Fitting a nanobody to an HTH psq-type domain-containing protein

How does a binder grip a surface where greasy side chains sit among charged ones? It has to cover the hydrophobic patch without stranding the nearby polar groups, which need partners once water is pushed aside. That was the problem posed by a largely helical site on our target, an HTH psq-type domain-containing protein.

The target sequence was: MKQIEIAHRNSAIVKSAKEGHTIVEIAEIFSMNPRRIMSILKSARVKAKRPVHALESHLCQAIIQDLNLGLKQSDIARKYYVSRQYVSQIKFKYQSLKKQMNKPIIYM

The starting nanobody was: DVQLVESGGGLVQPGGSLRLSCAASESISSFYAVAWYRQGPGEQRELVAVIFSLGTIYYADSVKGRFTISRDNAKNMVYLLMSNLRPEDTAVYYCNRSSTGPWGQGTQVTVSS

Backbone model:
Amino acid sequence: MKQIEIAHRNSAIVKSAKEGHTIVEIAEIFSMNPRRIMSILKSARVKAKRPVHALESHLCQAIIQDLNLGLKQSDIARKYYVSRQYVSQIKFKYQSLKKQMNKPIIYM
Amino acid sequence: DVQLVESGGGLVQPGGSLRLSCAASESISSFYAVAWYRQGPGEQRELVAVIFSLGTIYYADSVKGRFTISRDNAKNMVYLLMSNLRPEDTAVYYCNRSSTGPWGQGTQVTVSS
């Protein structure tokens, strides 16, 4: 009984990490030590997504994915309930960071 | 700062239903997740349900099949539909972006005959 509850929780942890949520985000929601989250992901052979300071928001990453799929900025803005200007800012930041960064920022 | 305000609690009989609401002061699309937690008398606060922005939903096994979490991004609302309520569901319910606070006032749910 308790082990099956743990399995259900761990399945949700793995699924959220595969979607792109970070270890810190998941740990905060589940009130768990980040090391336990890492262990769960390692057992499931899922790599933890590292934080990216400029594009760390899950919203920003979802917008970037839709931009890469070719959706119009106005449709993206409507989909996520943000301004078109915000979508344009994300596009600009993403293109600038892609040119400048070889890997995620680790320290400021 | 972002504020999350809970509402919709009340007194219900066992087997009854309630819908809790979580109102945000800014777009919930910017949150990586919104979760419902509850704290019964003399108990520790526990996770009840979470909806992650990218799609994953989780329920505690004690409420799975009875509770439904959902969100309405246009209204900046997250909901917890509670069905087939039991006395052990009696608690103060909180919504939050994390388990660490800050916490709102919560909304009291009392399930009593």

Every change in binding described here was predicted rather than measured, and so was every structure. Residues are numbered sequentially along each chain, not by an antibody scheme.

At the outset, the nanobody's CDR1, CDR2 and framework gathered around the target's Ile29 and Phe30, while CDR3 met the target's Glu28 and Ser31. Each step made one or more replacements in the best nanobody so far, which we will call the incumbent.

1. We began with Ser27→Arg in CDR1, where the serine had no lasting contact with the target. The variant and the incumbent were predicted to bind about the same. The arginine found no steady partner either, which probably explains why the added charge mattered little. A backbone hydrogen bond between the binder's Tyr32 and the target's His58 disappeared at no evident cost, and the starting design stayed.

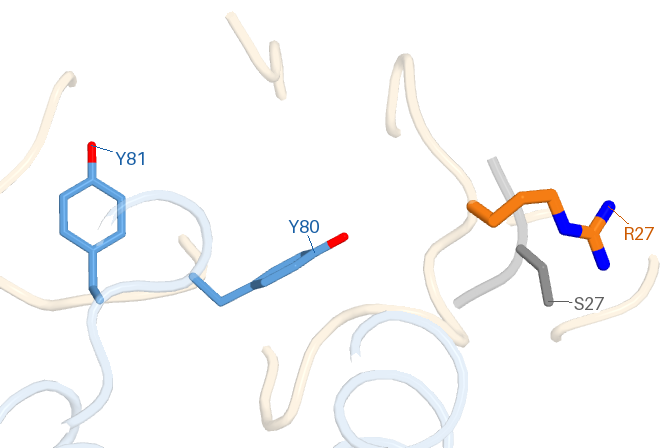
Ser27→Arg, with the old side chain in gray, the new one in orange, and the target's Tyr80 and Tyr81 in blue. Dashes in these pictures mark polar contacts in a single prediction; the text counts only contacts that most of the models share.

2. This step combined Ser53→His, Leu54→Asn and Thr56→Phe in CDR2. Ser53 had grazed the target's His21 and His58, and Leu54 had rested on its Glu19, Gly20 and His21. Thr56 had lain against the target's Ala12, Lys15 and Ser16 and hydrogen-bonded to Glu19. In this variant, the binder's predicted hold was far weaker, and the replacements were dropped. No reliable bound arrangement emerged. A bulky ring unable to make threonine's side-chain hydrogen bond was a plausible cause, though the other changes could have contributed.

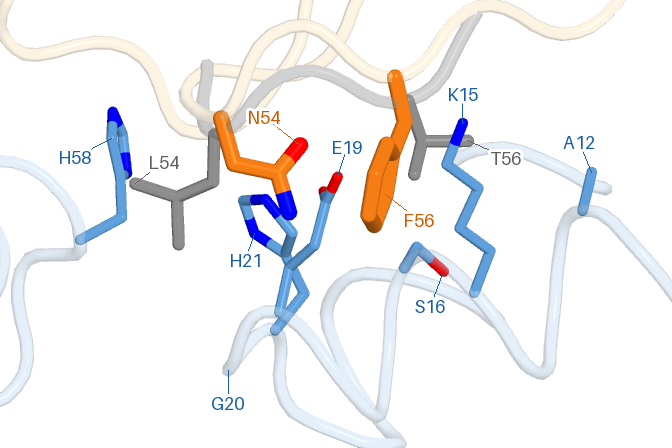
Thr56→Phe and Leu54→Asn, with the target's Ala12, Lys15, Ser16, Glu19 and His21.

3. Next came Ala33→Ile in CDR1 and Phe52→Tyr in CDR2. Both old residues had touched the target's Ile29, and Phe52 had also met its Ser16, His21 and Phe30. With this pair, engagement was expected to be severely impaired, so the incumbent stood. The variant could not be placed with confidence. Both replacements added bulk over the hydrophobic patch, and either may have crowded it.

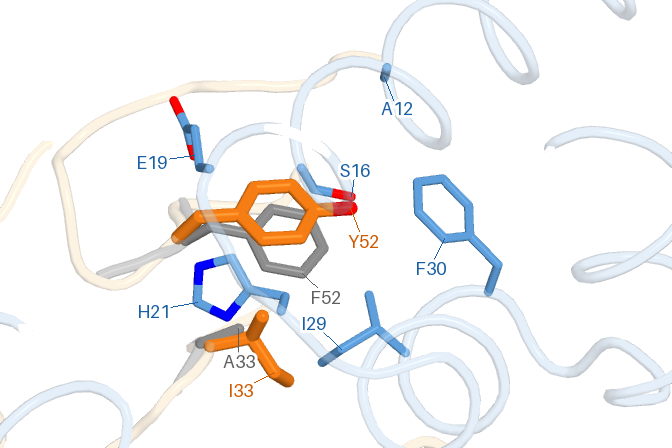
Phe52→Tyr and Ala33→Ile, with the target's Ser16, His21, Ile29 and Phe30.

4. Leu54→Arg in CDR2 was paired with Ser99→Thr in CDR3. The leucine had covered the target's Glu19 through His21, while the serine had hydrogen-bonded to the backbone of its Glu28 and leaned on Ser31. Engineered into the incumbent, the pair tightened predicted binding and was carried forward. Arg54 kept the packing and added hydrogen bonds to the target's Glu19 backbone and, through its own backbone, to His21. Thr99 gained a hydrogen bond to the target's Ser31 but lost the backbone-to-backbone link with Glu28, and the binder's Tyr32 let go of the target's His58. The new polar contacts may have outweighed those losses, but neither replacement could claim the credit alone.

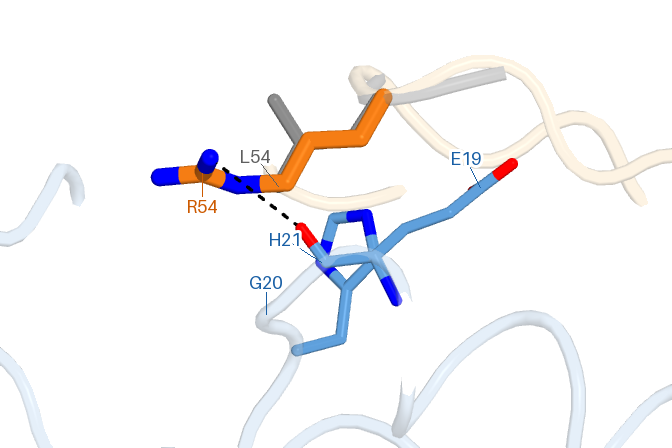
Leu54→Arg, with the target's Glu19, Gly20 and His21.

5. Tyr32→His changed a CDR1 residue that had lain against the target's Glu25 and hydrogen-bonded to Glu28. Set against the incumbent, the variant was predicted to bind tighter, and it took over. His32 both touched Glu25 and hydrogen-bonded to it. The nanobody also shifted: its Tyr58 reached the target's His8, its Ser98 settled against Glu28, and its Thr99 regained the backbone link to Glu28, while its Thr56 lost a hydrogen bond to the Ser16 backbone. The smaller ring probably suited this acidic stretch of helix and let the other loops reseat.

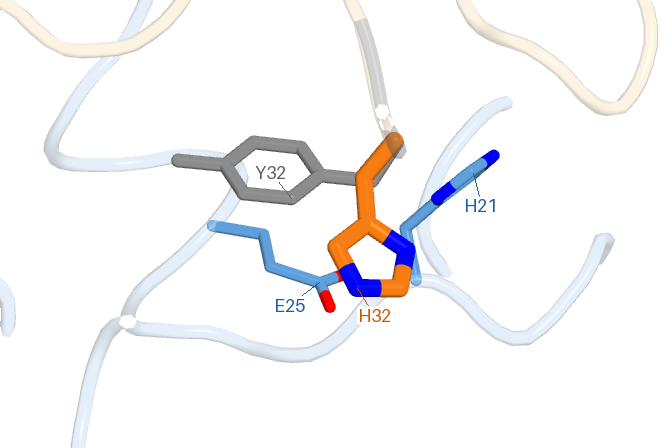
Tyr32→His, with the target's His21 and Glu25.

6. Phe52→Ile and Tyr58→Met in CDR2 arrived with Thr100→Asp in CDR3. Phe52 had covered the hydrophobic patch, Tyr58 had spanned the target's His8, Arg9, Ala12 and Phe30, and Thr100 had just brushed its Glu28. The modelled hold was much weaker, and the variant was set aside without a trustworthy structure. Losing the aromatic rings may have undone the packing, and the aspartate may have repelled Glu28, but these effects could not be separated.

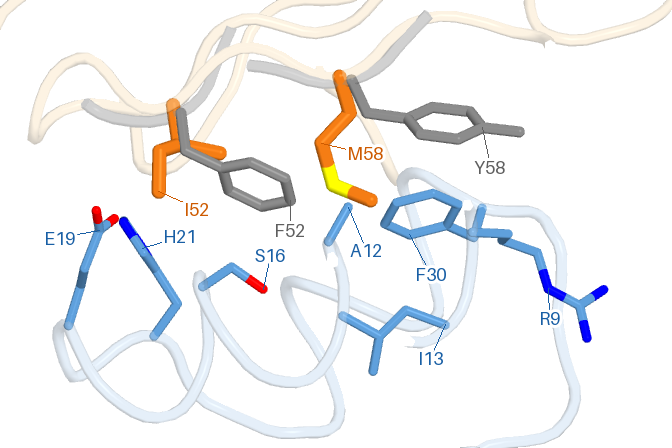
Tyr58→Met and Phe52→Ile, with the target's Arg9, Ala12, Ser16, His21 and Phe30.

7. The next step made Arg54→Met and Tyr58→Arg in CDR2. Arg54 had hydrogen-bonded to the target's Glu19 and His21, close to the like charge of its Lys49, and Tyr58 had lain across its His8, Arg9, Ala12 and Phe30. On taking these replacements, the binder was predicted to engage far less well, and neither was kept. Its position was uncertain, but one possible reason was that a positive charge had displaced an aromatic ring beside the target's Arg9.

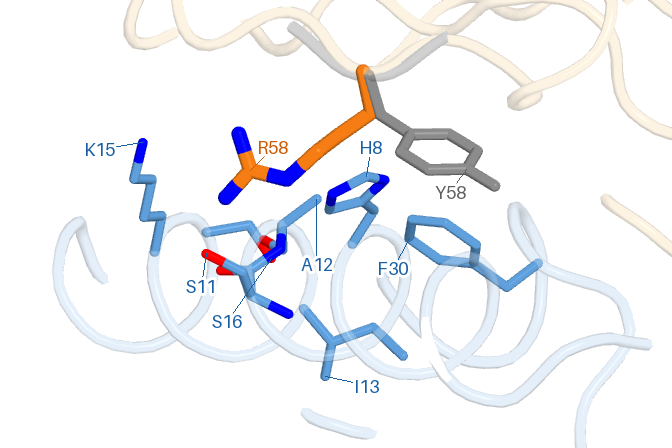
Tyr58→Arg, with the target's His8, Ala12, Lys15 and Phe30.

8. Phe52→Gln, on its own, replaced the ring that sat among the target's Ser16, His21, Ile29 and Phe30. It greatly loosened computed binding and was rejected. There was no dependable complex to inspect, but this time the effect belonged to one position. A flexible, polar amide probably could not stand in for a flat hydrophobic face against Ile29 and Phe30.

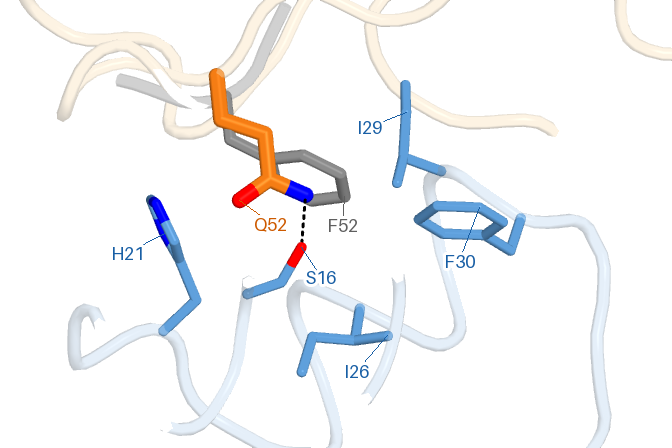
Phe52→Gln, with the target's Ser16, His21, Ile26, Ile29 and Phe30.

9. Phe52→His, at that same patch, was combined with Ser98→Gln in CDR3, where the serine had touched and hydrogen-bonded to the target's Glu28. The variant was predicted to bind far more weakly than the incumbent, which remained. No convincing placement was found. Histidine's ring may have been too small and polar for the patch, although the longer side chain at position 98 could also have hurt.

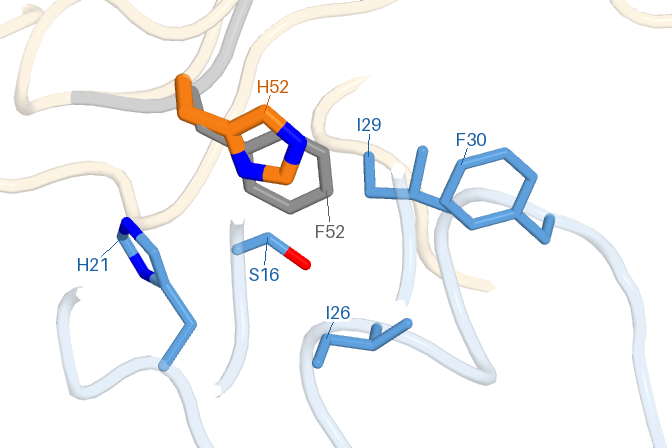
Phe52→His, with the target's Ser16, His21, Ile26, Ile29 and Phe30.

10. Ser53→Asp put a negative charge in CDR2, where the serine had only skimmed the target's His21. The binder's predicted hold was weaker, so the serine stayed. Asp53 did form a hydrogen bond to His21, but the nanobody moved, and its Arg54 lost the backbone hydrogen bond to that same histidine. The new bond seems to have come at the price of a more useful arrangement.

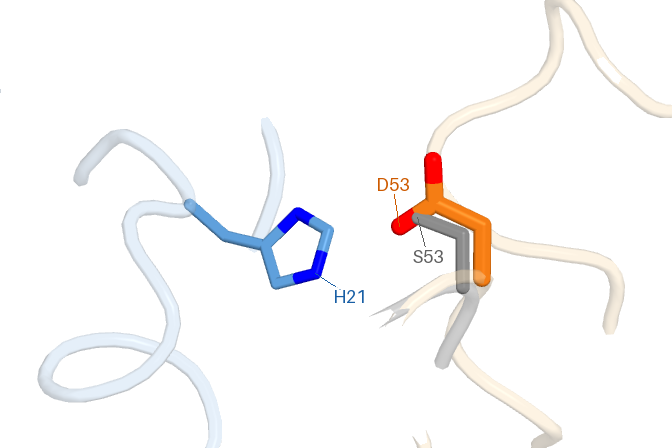
Ser53→Asp, with the target's His21.

11. Arg54→Gly came together with Thr99→Ser. The arginine had engaged the target's Glu19 and His21 near Lys49, and the threonine had hydrogen-bonded to its Glu28 and Ser31. With both replacements, engagement was expected to be roughly preserved, and the incumbent was retained. Gly54 gave up the side-chain contacts yet kept the backbone bond to His21, and Ser99 kept threonine's hydrogen bonds. The binder's Ala35 slipped off the target's Ile29. Perhaps the backbone mattered most at position 54, or relief from Lys49's charge offset the lost contacts.

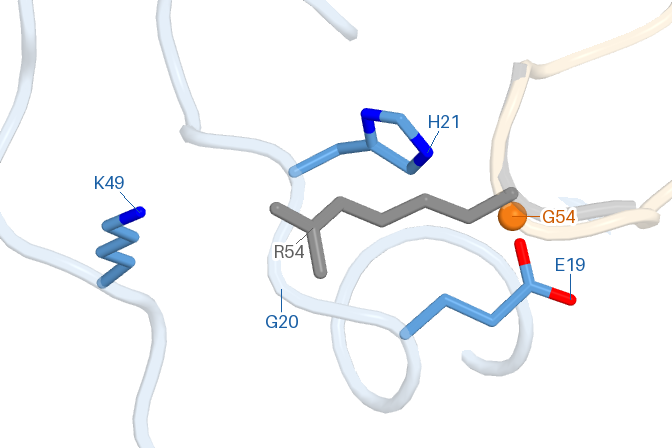
Arg54→Gly, with the target's Glu19, Gly20, His21 and Lys49.

12. Arg97→Lys exchanged positive side chains in CDR3, where the arginine had made only glancing contact with the target's Ile29 and His58. Built into the incumbent, it left predicted binding about the same and was not adopted. Lys97 gained a hydrogen bond to His58, which may have been worth little more than the bonds to water it replaced.

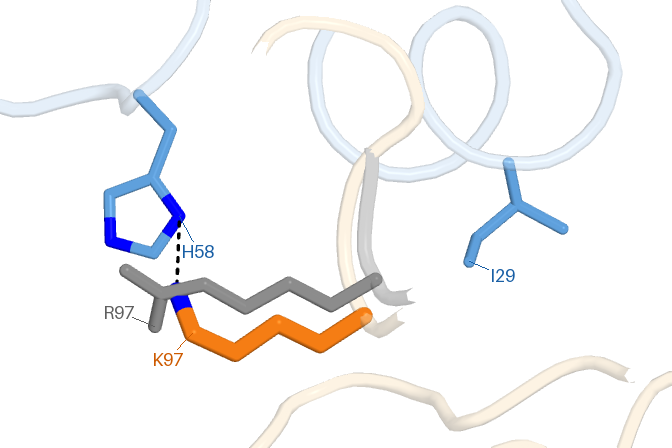
Arg97→Lys, with the target's Ile29 and His58.

13. His32→Asn, Thr56→Asp and Ser98→Asn altered all three CDRs. Each old residue had hydrogen-bonded to a target glutamate: Glu25, Glu19 and Glu28, respectively. Compared with the incumbent, the variant was computed to bind far more weakly, and it was discarded. Its contacts could not be assigned reliably. Repulsion between Asp56 and the target's Glu19 was a reasonable suspect, as was the loss of the binder's His32.

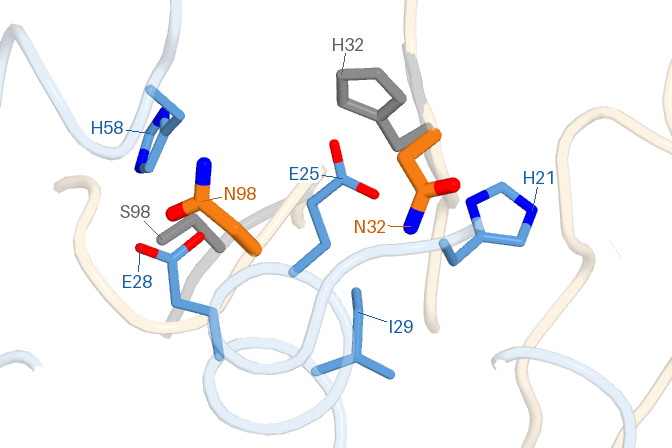
His32→Asn and Ser98→Asn, with the target's Glu25, Glu28, Ile29 and His58.

14. Ser98→Asn, Thr99→Ser and Thr100→Ile rewrote a stretch of CDR3. Ser98 and Thr99 had hydrogen-bonded to the target's Glu28, Thr99 also to Ser31, and Thr100 had scarcely reached Glu28. The predicted hold was stronger, and this variant became the incumbent. Asn98 lay against the target's Glu28 and His58 without serine's hydrogen bond, Ser99 preserved the bonds at its position, and Ile100 reached the target's Leu59 and Tyr80. The target's Ile29 gained contact with the binder's Leu47 and lost it with Ala35. The new hydrophobic contact from Ile100 was an attractive explanation, though it was not tested alone. The result also made Asn98 a less likely culprit in the previous step.

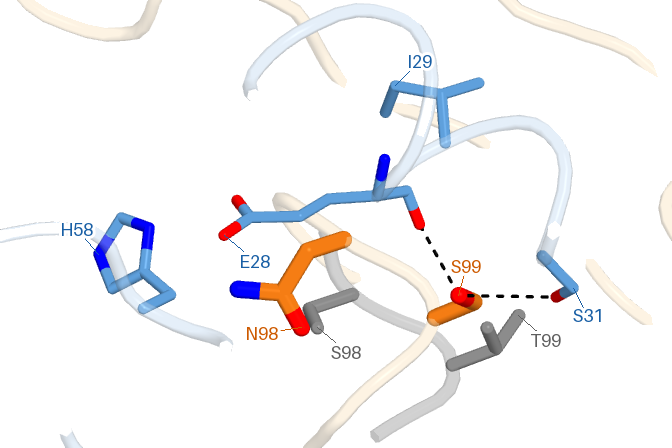
Thr99→Ser and Ser98→Asn, with the target's Glu28, Ile29, Ser31 and His58.

15. Asn98→Leu changed the CDR3 residue resting on the target's Glu28 and His58. With leucine there, engagement was predicted to be badly impaired, so asparagine was kept. No credible bound structure resulted. Since serine and asparagine had both been accommodated, a branched hydrocarbon was probably a poor match for these polar neighbours.

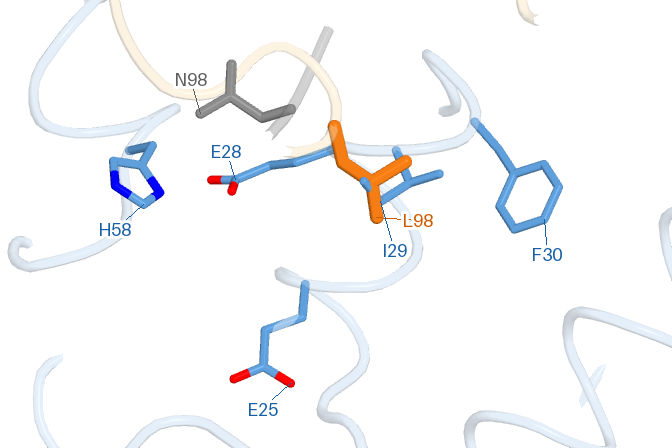
Asn98→Leu, with the target's Glu25, Glu28, Ile29 and His58.

16. Phe52→Gly removed the CDR2 side chain that contacted the target's Ser16, His21, Ile29 and Phe30. Introduced into the incumbent, it sharply loosened predicted binding and was not kept. The nanobody could not be positioned with any assurance. Glycine presumably left the hydrophobic patch uncovered and may also have made the loop more mobile.

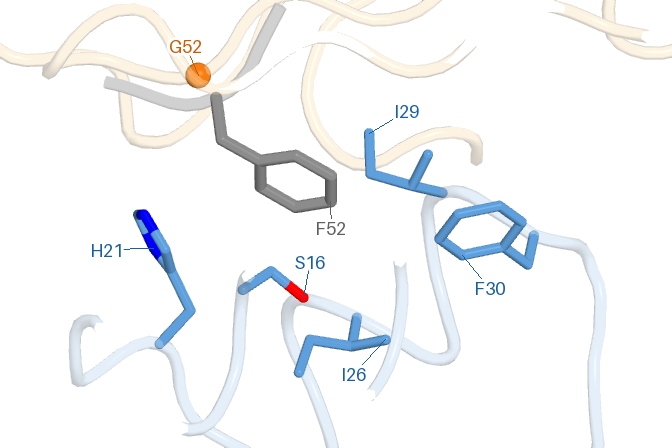
Phe52→Gly, with the target's Ser16, His21, Ile26, Ile29 and Phe30.

The best design overall came from step 14. It carried Tyr32→His, Leu54→Arg, Ser98→Asn and Thr100→Ile, with position 99 back at serine. Its interface was modelled with confidence, and it was predicted to bind far better than the starting nanobody.

Its sequence was: DVQLVESGGGLVQPGGSLRLSCAASESISSFHAVAWYRQGPGEQRELVAVIFSRGTIYYADSVKGRFTISRDNAKNMVYLLMSNLRPEDTAVYYCNRNSIGPWGQGTQVTVSS

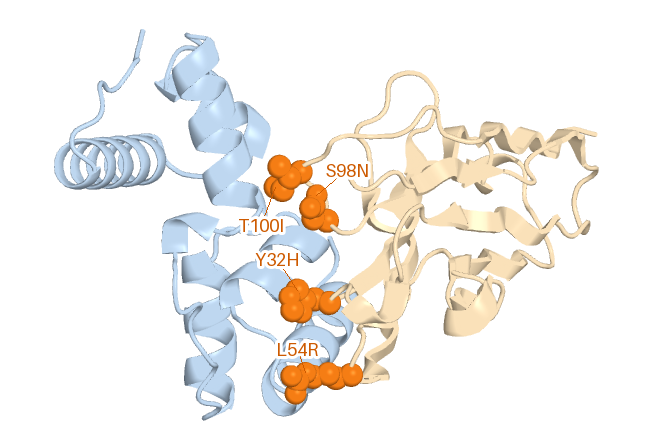
The whole final complex, with the target in pale blue, the binder in pale orange, and the side chains that differ from the start as orange spheres.

So what did this target want? At the centre, the predictions favored phenylalanine at binder position 52, over the target's Ile29 and Phe30. Every variant that replaced it fared far worse, including those with glutamine or glycine as the only change. The binder's Ala33, Leu47, Val50 and Tyr58 completed that cover, while its Tyr37, Thr56, Asp61 and Arg97 supplied hydrogen bonds. Ala33, Thr56 and Tyr58 looked worth keeping, though they were changed only in combinations.

Around that centre, the predictions favored histidine at binder position 32 facing the target's Glu25, a small polar residue at 98, and serine or threonine at 99 by the target's Glu28 and Ser31. More tentatively, they favored a backbone hydrogen bond from position 54 to the target's His21, and a hydrophobic residue at 100 reaching its Leu59 and Tyr80. They argued against aspartate at binder position 53, leucine at 98, and a smaller or more polar side chain at 52.